Mutating a minibinder against a universal stress protein

The target is a universal stress protein family member from Thermoproteaceae.

Target sequence: MDKIVVGYDGSPQAKKALERAKAIAEKFGSKIYVVHVIDTAVLSLSDMFSSPAVIASLKEKAEQLIKEALAFLGQGAEGKILEGDPAHEIVKFAREVNASLIVLGARGLSTIRRILMGSVSSRVVQESPIDVLIVKG

Starting binder: SKEIKKALREAFLKLALLFIKEDTQMFTDAAIRFQSAMNSPDEADKLEELLEVIEEYGEDYPEFYKEPKVKKAIKDFEEVVKELREAQ

Folding the sequences together gives this model.
């Protein structure tokens, strides 16, 4: 268990995933990469969602999330902001760094019945050649 | 009308920017639903469904939904949806 990639969107479930990854890394002496993916598919839905204001807000939020995660994880962790399809980019990055584990929250807005069908975590489990830990809370 | 649709986009965008600051998944879900509604022949029905979904988000983010600017953005969007319904 040398390297752990944690997907992080700031949701309650993602915060639980971050806590679990930290605990695992402390036990095994693992390096943590915390990643946030700016979903570029949303930007192509309409001109209003690719406006400078939306893009700036998404980048600012991504920077805030990584800063928060690194503050919690402490020294030795590394933050990455990726852009693209979240599941694809998480798996791609984990392979590039030769991670042993991907850690994700089970759901982002899990109590809202309409938004998590085919979620990032489900797709990562299906697409990843790397072991995936889904943290339910 | 074009005026009501412009008002819908402006009101929704203000709310969407607040969602980004709290939870990007909230933004993503709402944006997909909004654009789907605007592309639908039954726009008012679909936008009213989106308002229900937006209310449901508040169950997971009660402190965010207490913020005056969030309450105003939701109310402003709701009022324009009502205008669309009345114009049909």
């Amino acid at each position: 268990m040398d390297k752990i990639v944690v997907g992080y969107d700031g949701s309650p479930q993602a915060k639980k995933a971050l806590e679990r990854a930290k605990a695992i890394a402390e036990k095994f002496g693992s390096k943590i990469y915390v990643v946030h993916v700016i979903d570029t598919a949303v930007l192509s839905l309409s001109d209003m969602f690719s406006s400078p204001a939306v893009i700036a807000s998404l980048k600012e939020k991504a920077e805030q999330l990584i800063k928060e995660a690194l503050a919690f994880l402490g020294q030795g962790a590394e933050g990455k902001i990726l852009e693209g399809d979240p599941a694809h980019e998480i798996v791609k990055f984990a392979r590039e760094v030769n991670a042993s584990l991907i850690v994700l929250g089970a759901r982002g807005l899990s109590t809202i019945r309409r938004i998590l069908m085919g979620s990032v975590s489900s797709r990562v489990v299906q697409e990843s050649p790397i072991d995936v830990l889904i943290v339910k809370g | 009308s074009k005026e009501i649709k412009k008002a819908l986009r402006e009101a929704f965008l203000k709310l969407a920017l607040l969602f980004i600051k709290e939870d990007t998944q909230m933004f993503t879900d709402a944006a997909i639903r909004f654009q789907s509604a605007m592309n639908s022949p039954d726009e008012a029905d679909k936008l009213e469904e989106l308002l229900e979904v937006i209310e449901e988000y508040g169950e997971d983010y009660p402190e965010f939904y207490k913020e005056p600017k969030v309450k105003k953005a939701i109310k402003d969007f709701e009022e324009v949806v009502k205008e669309l319904r009345e114009a049909q």

Every structure and outcome here is computed, so each verdict reflects a prediction and not an assay.

Problem: The starting binder is our template, the design to beat. Do leucine 13 to phenylalanine, phenylalanine 27 to leucine and valine 53 to lysine push its predicted affinity up or down? Leu13 rests on the target's Met48, Phe27 sits against Val42, Phe49 and Leu58, and Val53 grazes Ile112.

Solution: Down, by a lot. The variant cannot be placed reliably on the target. Shrinking Phe27 may leave a hydrophobic patch underfilled, but any of the mutations could be responsible.

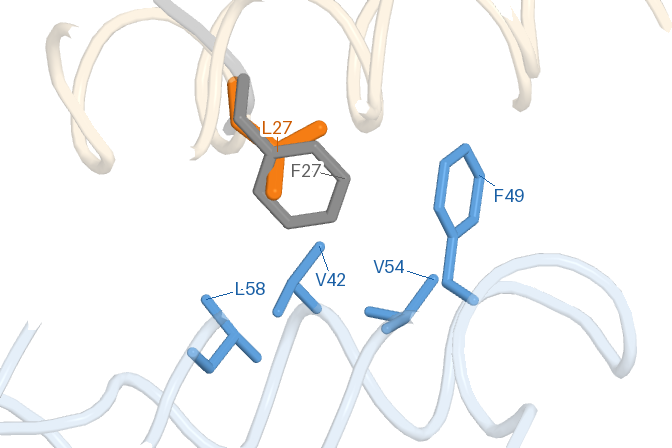
Phenylalanine 27 to leucine near the target's Val42, Phe49 and Leu58, with the old side chain gray, the new one orange and target residues blue. Dashes in these pictures mark polar contacts in a single prediction; the text counts only contacts that most of the models share.

Problem: Arg33, on the binder's second helix, has no lasting target contact. Is arginine 33 to tryptophan predicted to be beneficial, detrimental or neutral?

Solution: Detrimental. Trp33 makes no steady contact either. The binder's Phe27 gains the target's Val54, but Gln25 loses its hydrogen bond to the target's Asp9, and Tyr57 leaves Leu109. The effect seems indirect.

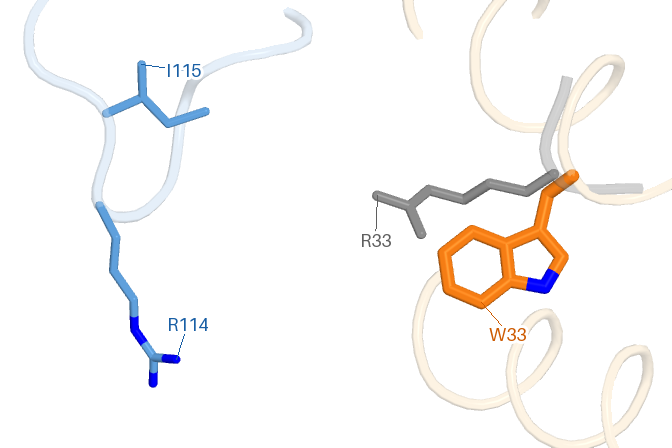
Arginine 33 to tryptophan, with the target's Arg114 and Ile115.

Problem: Tyr57, on the binder's third helix, leans on the target's loop residue Leu109. Is predicted binding lost with tyrosine 57 to lysine?

Solution: Yes, it declines. Lys57 finds no stable partner, and the bond from Gln25 to the target's Asp9 goes. A flexible, charged chain is probably a poorer neighbor for leucine than a ring.

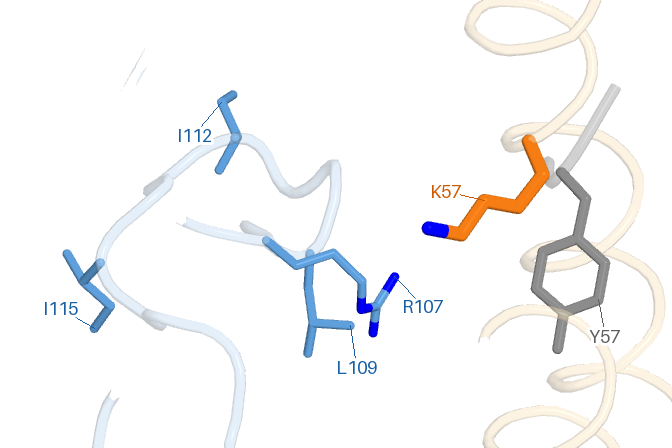
Tyrosine 57 to lysine, with the target's Arg107, Leu109 and Ile112.

Problem: Arginine 33 to threonine puts a small residue at that noncontacting binder position. Is the modelled binding better, worse or the same?

Solution: Worse. Thr33 also stays clear of the target, Phe27 again gains Val54, and Gln25 again loses its bond to Asp9. Since large and small replacements both hurt, arginine may help through its charge or by supporting the helix, though the contacts don't settle it.

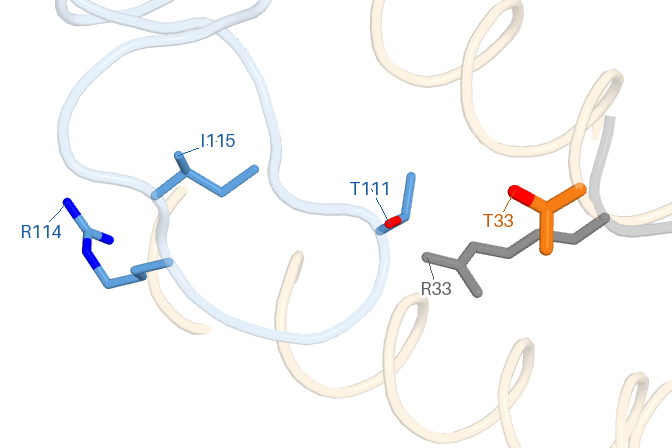
Arginine 33 to threonine, with the target's Thr111, Arg114 and Ile115.

Problem: Should we expect phenylalanine 12 to leucine, leucine 17 to phenylalanine and aspartate 29 to glutamate to leave binding intact or change it? Phe12 meets the target's Phe49, Leu17 meets Val54, and Asp29 has no steady partner.

Solution: Change it, for the worse, in the prediction. Leu12 touches the target's Met48 and Phe49, Phe17 spreads across Ala53, Val54 and Ser57, and Glu29 brushes Ser110, while the binder's Tyr57 leaves Leu109. Wider contact need not mean a better fit, and no single mutation can be blamed.

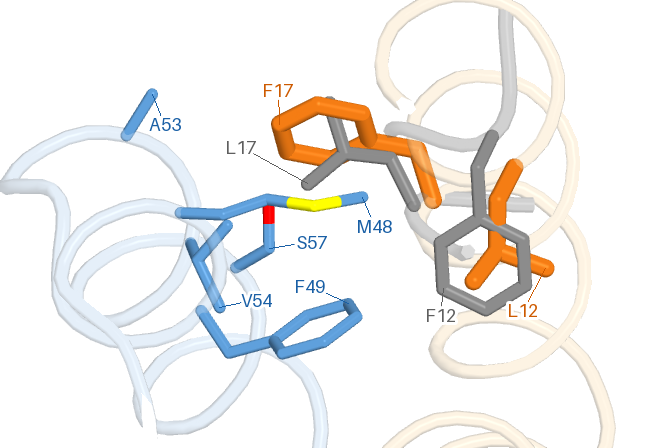
Leucine 17 to phenylalanine and phenylalanine 12 to leucine, with the target's Met48, Phe49, Ala53, Val54 and Ser57.

Problem: The binder's Glu22 ends the first helix and hydrogen bonds through its backbone to the target's Lys61. Which way does glutamate 22 to lysine move the computed affinity?

Solution: Neither direction, it seems, and the template stays. Lys22 only skims Lys61. That a charge reversal matters so little suggests this side chain contributes little.

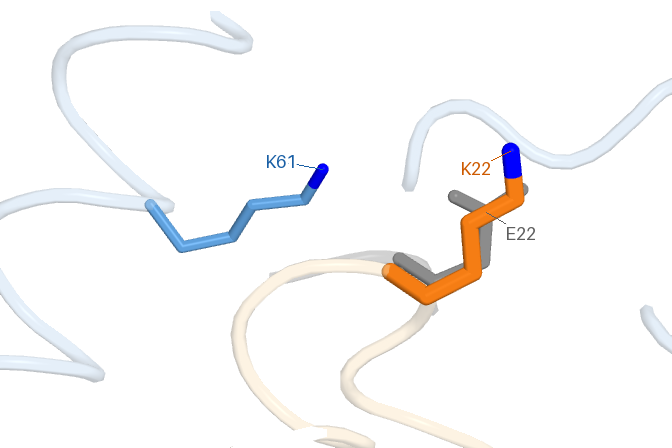
Glutamate 22 to lysine, with the target's Lys61.

Problem: Choose a predicted label, beneficial, detrimental or neutral, for phenylalanine 27 to tyrosine, aspartate 29 to glutamate and arginine 33 to phenylalanine together. Only Phe27 holds steady contacts, with the target's Val42, Phe49 and Leu58.

Solution: Strongly detrimental. Tyr27 keeps those neighbors, Glu29 grazes the target's Leu109, and Phe33 finds no partner. The binder's Gln35 gains a hydrogen bond to Ser46, but Gln25 loses its bond to Asp9. Replacing Arg33 hurts on its own and may contribute here.

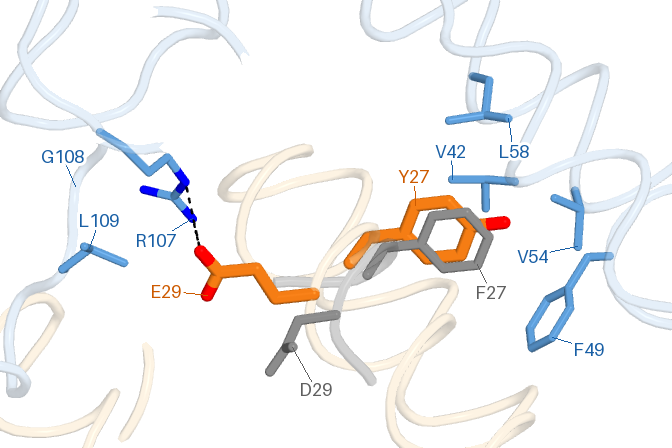
Phenylalanine 27 to tyrosine and aspartate 29 to glutamate, with the target's Val42, Phe49, Leu58 and Leu109.

Problem: Is predicted binding lost with phenylalanine 27 to tyrosine alone, at that same hydrophobic patch?

Solution: Yes, though less than in the triple variant. Tyr27 still meets the target's Val42, Phe49 and Leu58, and the binder's Gln35 bonds to Ser46, but Tyr57 slips off Leu109. The added hydroxyl likely fits poorly among nonpolar side chains.

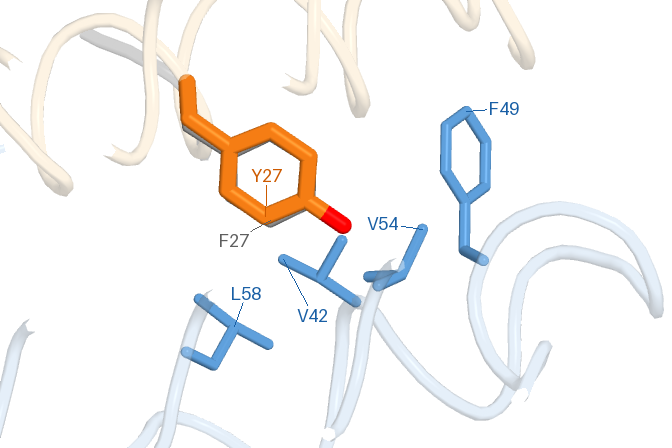
Phenylalanine 27 to tyrosine, with the target's Val42, Phe49, Val54 and Leu58.

Problem: The binder's Gln25 hydrogen bonds to the target's Asp9 and to the backbone of Gly108 and Leu109, nestling against each. Is glutamine 25 to asparagine predicted to bind better, worse or the same?

Solution: Better, and this variant becomes the template. Asn25 keeps the Asp9 bond and still lies against Gly108 and Leu109, without the backbone bonds. The binder's Phe27 adds the target's Val54. The shorter amide may let the helix seat more comfortably.

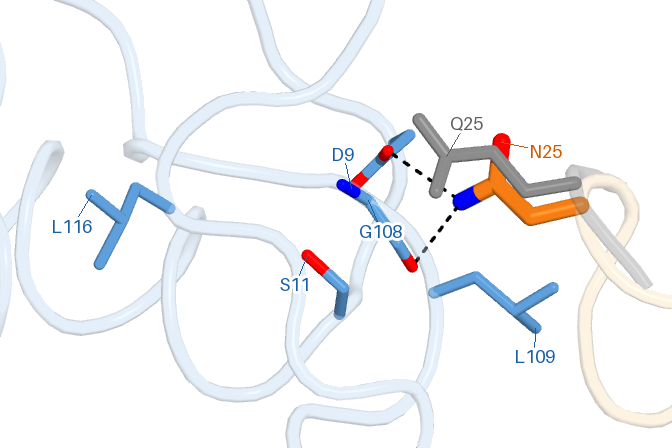
Glutamine 25 to asparagine, with the target's Asp9, Gly108 and Leu109.

Problem: The binder's Gln35 rests against the target's Leu45. Should we expect glutamine 35 to tryptophan to leave binding intact or change it?

Solution: Leave it about intact, by the prediction, so the mutation is not kept. Trp35 stays on Leu45 and hydrogen bonds to its backbone. There appears to be room for bulk here, but little reward.

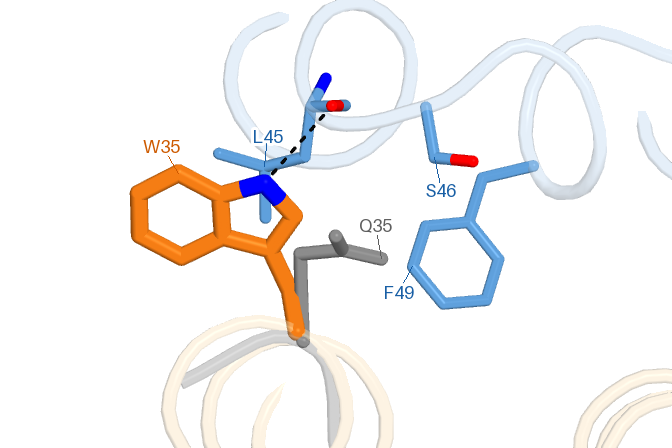
Glutamine 35 to tryptophan, with the target's Leu45, Ser46 and Phe49.

Problem: Do lysine 21 to aspartate, alanine 31 to valine and glutamine 35 to leucine raise or lower predicted affinity? Lys21 has a backbone hydrogen bond with the target's Lys61, Ala31 touches Phe49, and Gln35 touches Leu45.

Solution: They lower it sharply. Asp21 keeps the backbone bond, Val31 adds the target's Val42, and Leu35 adds Ser46 and Phe49. However, the binder's Phe27 loses Val42. Valine may crowd the ring, although this variant doesn't isolate it.

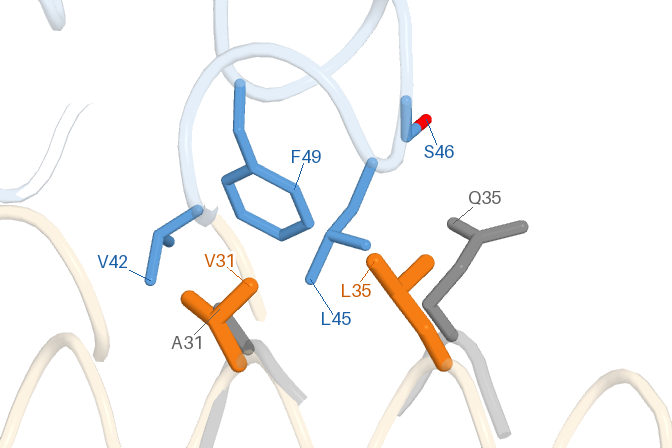
Glutamine 35 to leucine and alanine 31 to valine, with the target's Val42, Leu45, Ser46 and Phe49.

Problem: Phe12, on the binder's first helix, lies against the target's Phe49. Is phenylalanine 12 to asparagine beneficial, detrimental or neutral for modelled binding?

Solution: Very detrimental. Asn12 contacts the target's Met48 and bonds to its backbone, leaving Phe49 to the binder's Ala16. A small polar group probably cannot replace the contact between aromatic rings.

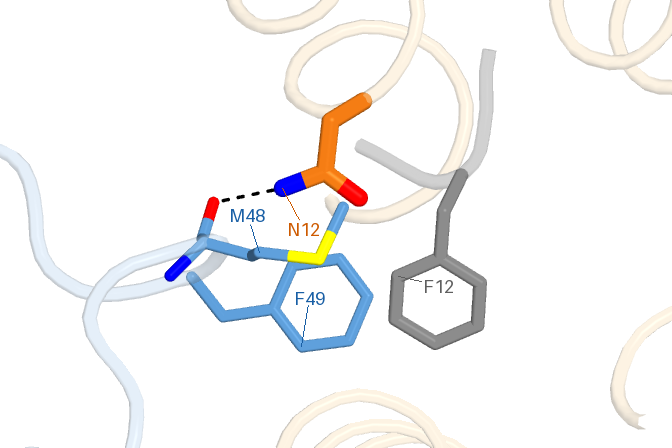
Phenylalanine 12 to asparagine, with the target's Met48 and Phe49.

Problem: Is predicted binding lost when the same ring beside the target's Phe49 gives way to a long side chain, with phenylalanine 12 to arginine?

Solution: Yes, it falls steeply. Arg12 touches Met48 instead of Phe49. The binder's Phe34 loses Met48, and Asn25 pulls away from the target's Gly108 and Leu109. Length seems no substitute for a nonpolar ring.

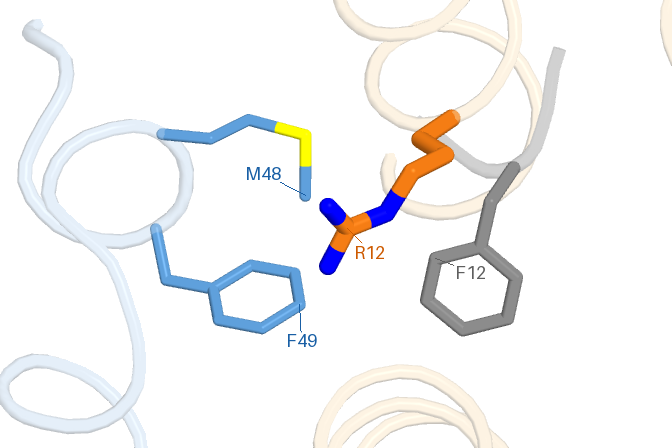
Phenylalanine 12 to arginine, with the target's Met48 and Phe49.

Problem: Is a variant with leucine 17 to glutamate, threonine 24 to isoleucine and glutamine 35 to methionine predicted to be better, worse or the same? The old residues touch the target's Val54, Lys61 and Leu45, respectively.

Solution: Worse. Ile24 keeps Lys61 and Met35 extends to the target's Ser46 and Phe49, but Glu17 hardly reaches Ala53 and Val54, and the binder's Phe27 loses Val54. A charge facing this nonpolar surface is a plausible culprit, though not a proven one.

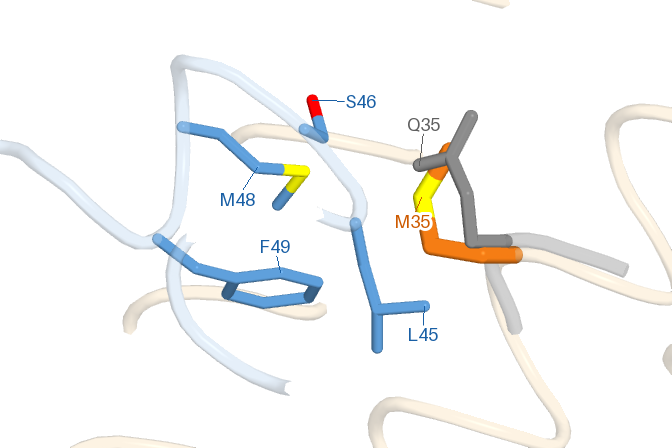
Glutamine 35 to methionine, with the target's Leu45, Ser46, Met48 and Phe49.

Problem: Should we expect leucine 13 to tyrosine, lysine 21 to methionine and alanine 31 to isoleucine to preserve binding or change it? Leu13 meets the target's Met48, Lys21 has its backbone bond with Lys61, and Ala31 meets Phe49.

Solution: The predicted change is for the worse. Tyr13 adds the target's Val54 and a hydrogen bond to Ser51, Met21 lies along Glu60 and Lys61, and Ile31 adds Val42. Meanwhile the binder's Phe27 shifts to Leu43, losing Val42 and Phe49. This again hints that bulk at position 31 displaces the ring.

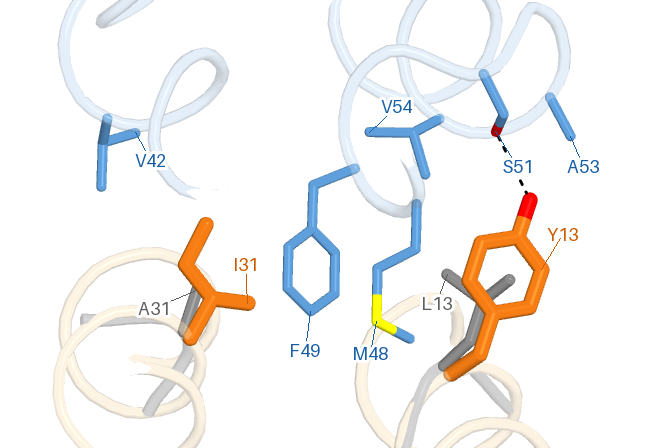
Leucine 13 to tyrosine and alanine 31 to isoleucine, with the target's Val42, Met48, Phe49, Ser51 and Val54.

Problem: Do threonine 24 to valine, isoleucine 32 to arginine and tyrosine 61 to phenylalanine push computed affinity up or down? Thr24 touches the target's Lys61 and Ile32 its Leu45, while the binder's Tyr61 has no steady contact in this template.

Solution: Up, and all three mutations enter the template. Val24 stays on Lys61, and Phe61 has no steady partner. Arg32 keeps Leu45 and forms a salt bridge with the target's Asp39. That charge pair is an appealing explanation, but the credit belongs to the set.

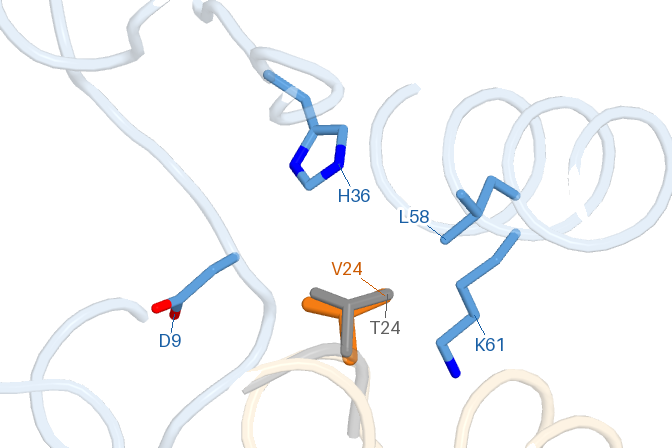
Threonine 24 to valine, with the target's Asp9, His36, Leu58 and Lys61.

Problem: Are isoleucine 20 to valine, alanine 31 to serine and aspartate 60 to glycine together predicted to be beneficial, detrimental or neutral? Ile20 contacts the target's Ser57 and Leu58, Ala31 contacts Phe49, and Asp60 now hydrogen bonds to Ser110 and Thr111.

Solution: Heavily detrimental. Val20 and Ser31 keep their partners, but Gly60 merely brushes Thr111, and the binder's Phe27 loses Phe49. Removing the carboxylate's bonds to the target loop likely costs something, and glycine may also loosen the helix.

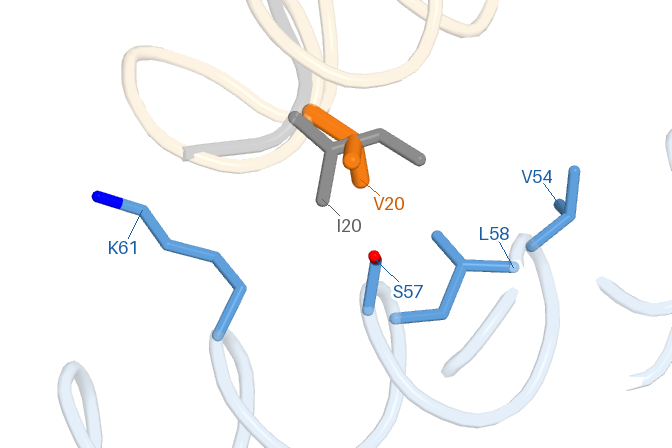
Isoleucine 20 to valine, with the target's Val54, Ser57, Leu58 and Lys61.

Problem: Is predicted binding lost with arginine 9 to lysine, isoleucine 20 to arginine and aspartate 60 to glutamate? Arg9 lies on the target's Met48, Ile20 on Ser57 and Leu58, and Asp60 bonds to Ser110 and Thr111.

Solution: Yes, severely, and no trustworthy arrangement of the complex emerges. Arg20 is the least conservative change, bringing a bulky charge toward the target's Leu58, but the other mutations may share the blame.

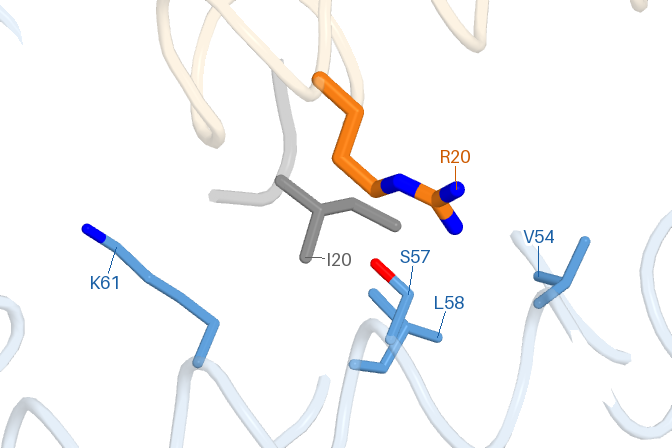
Isoleucine 20 to arginine, with the target's Val54, Ser57, Leu58 and Lys61.

Problem: Phenylalanine 12 to isoleucine keeps the binder nonpolar opposite the target's Phe49. Is predicted binding better, worse or the same?

Solution: Worse, though the drop is smaller than asparagine or arginine caused in the earlier template. Ile12 touches both Met48 and Phe49, but the binder's Arg9, Val24 and Phe27 lose the target's Met48, Lys61 and Val42, respectively. Hydrophobicity seems to do part of the job, and the ring's shape the rest.

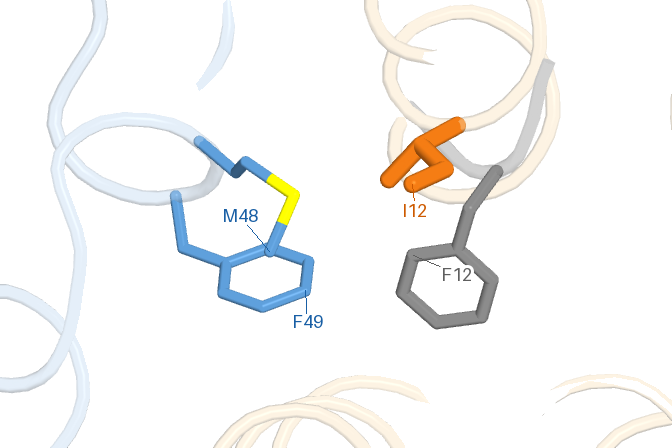
Phenylalanine 12 to isoleucine, with the target's Met48 and Phe49.

The best design combines glutamine 25 to asparagine with threonine 24 to valine, isoleucine 32 to arginine and tyrosine 61 to phenylalanine. It is predicted to bind far better than the starting binder, with a confidently modelled interface.

Final binder: SKEIKKALREAFLKLALLFIKEDVNMFTDAARRFQSAMNSPDEADKLEELLEVIEEYGEDFPEFYKEPKVKKAIKDFEEVVKELREAQ

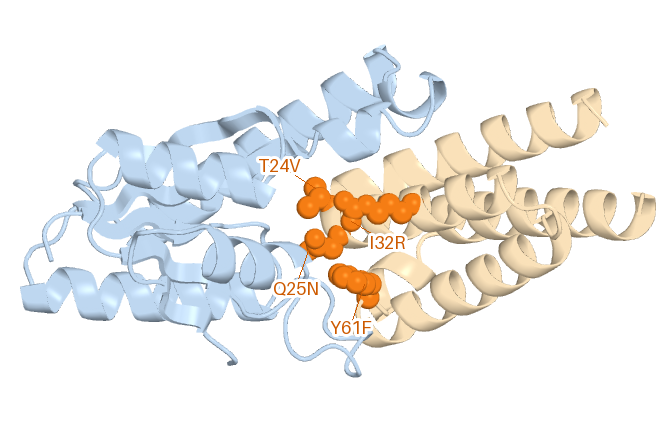
The final complex, with the target pale blue, the binder pale orange and side chains that differ from the start as orange spheres.

The predictions favor a binder that covers the target's Val42, Met48, Phe49, Val54 and Leu58 with well-fitted nonpolar side chains. The clearest preferences are phenylalanine at binder positions 12 and 27. Evidence from combined mutations also supports keeping Leu17, Ile20 and a small Ala31.

Around that core, they favor Asn25 bonding to the target's Asp9. The best design also pairs Arg32 with the target's Asp39 and Asp60 with Ser110 and Thr111, though neither position is tested alone. Binder positions 22 and 35 each tolerate a very different residue.

The predictions argue against polar or charged groups in the hydrophobic core, bulk that crowds the binder's Phe27, and lysine in place of its Tyr57. They also favor keeping the binder's Arg33, even though it has no steady contact with the target.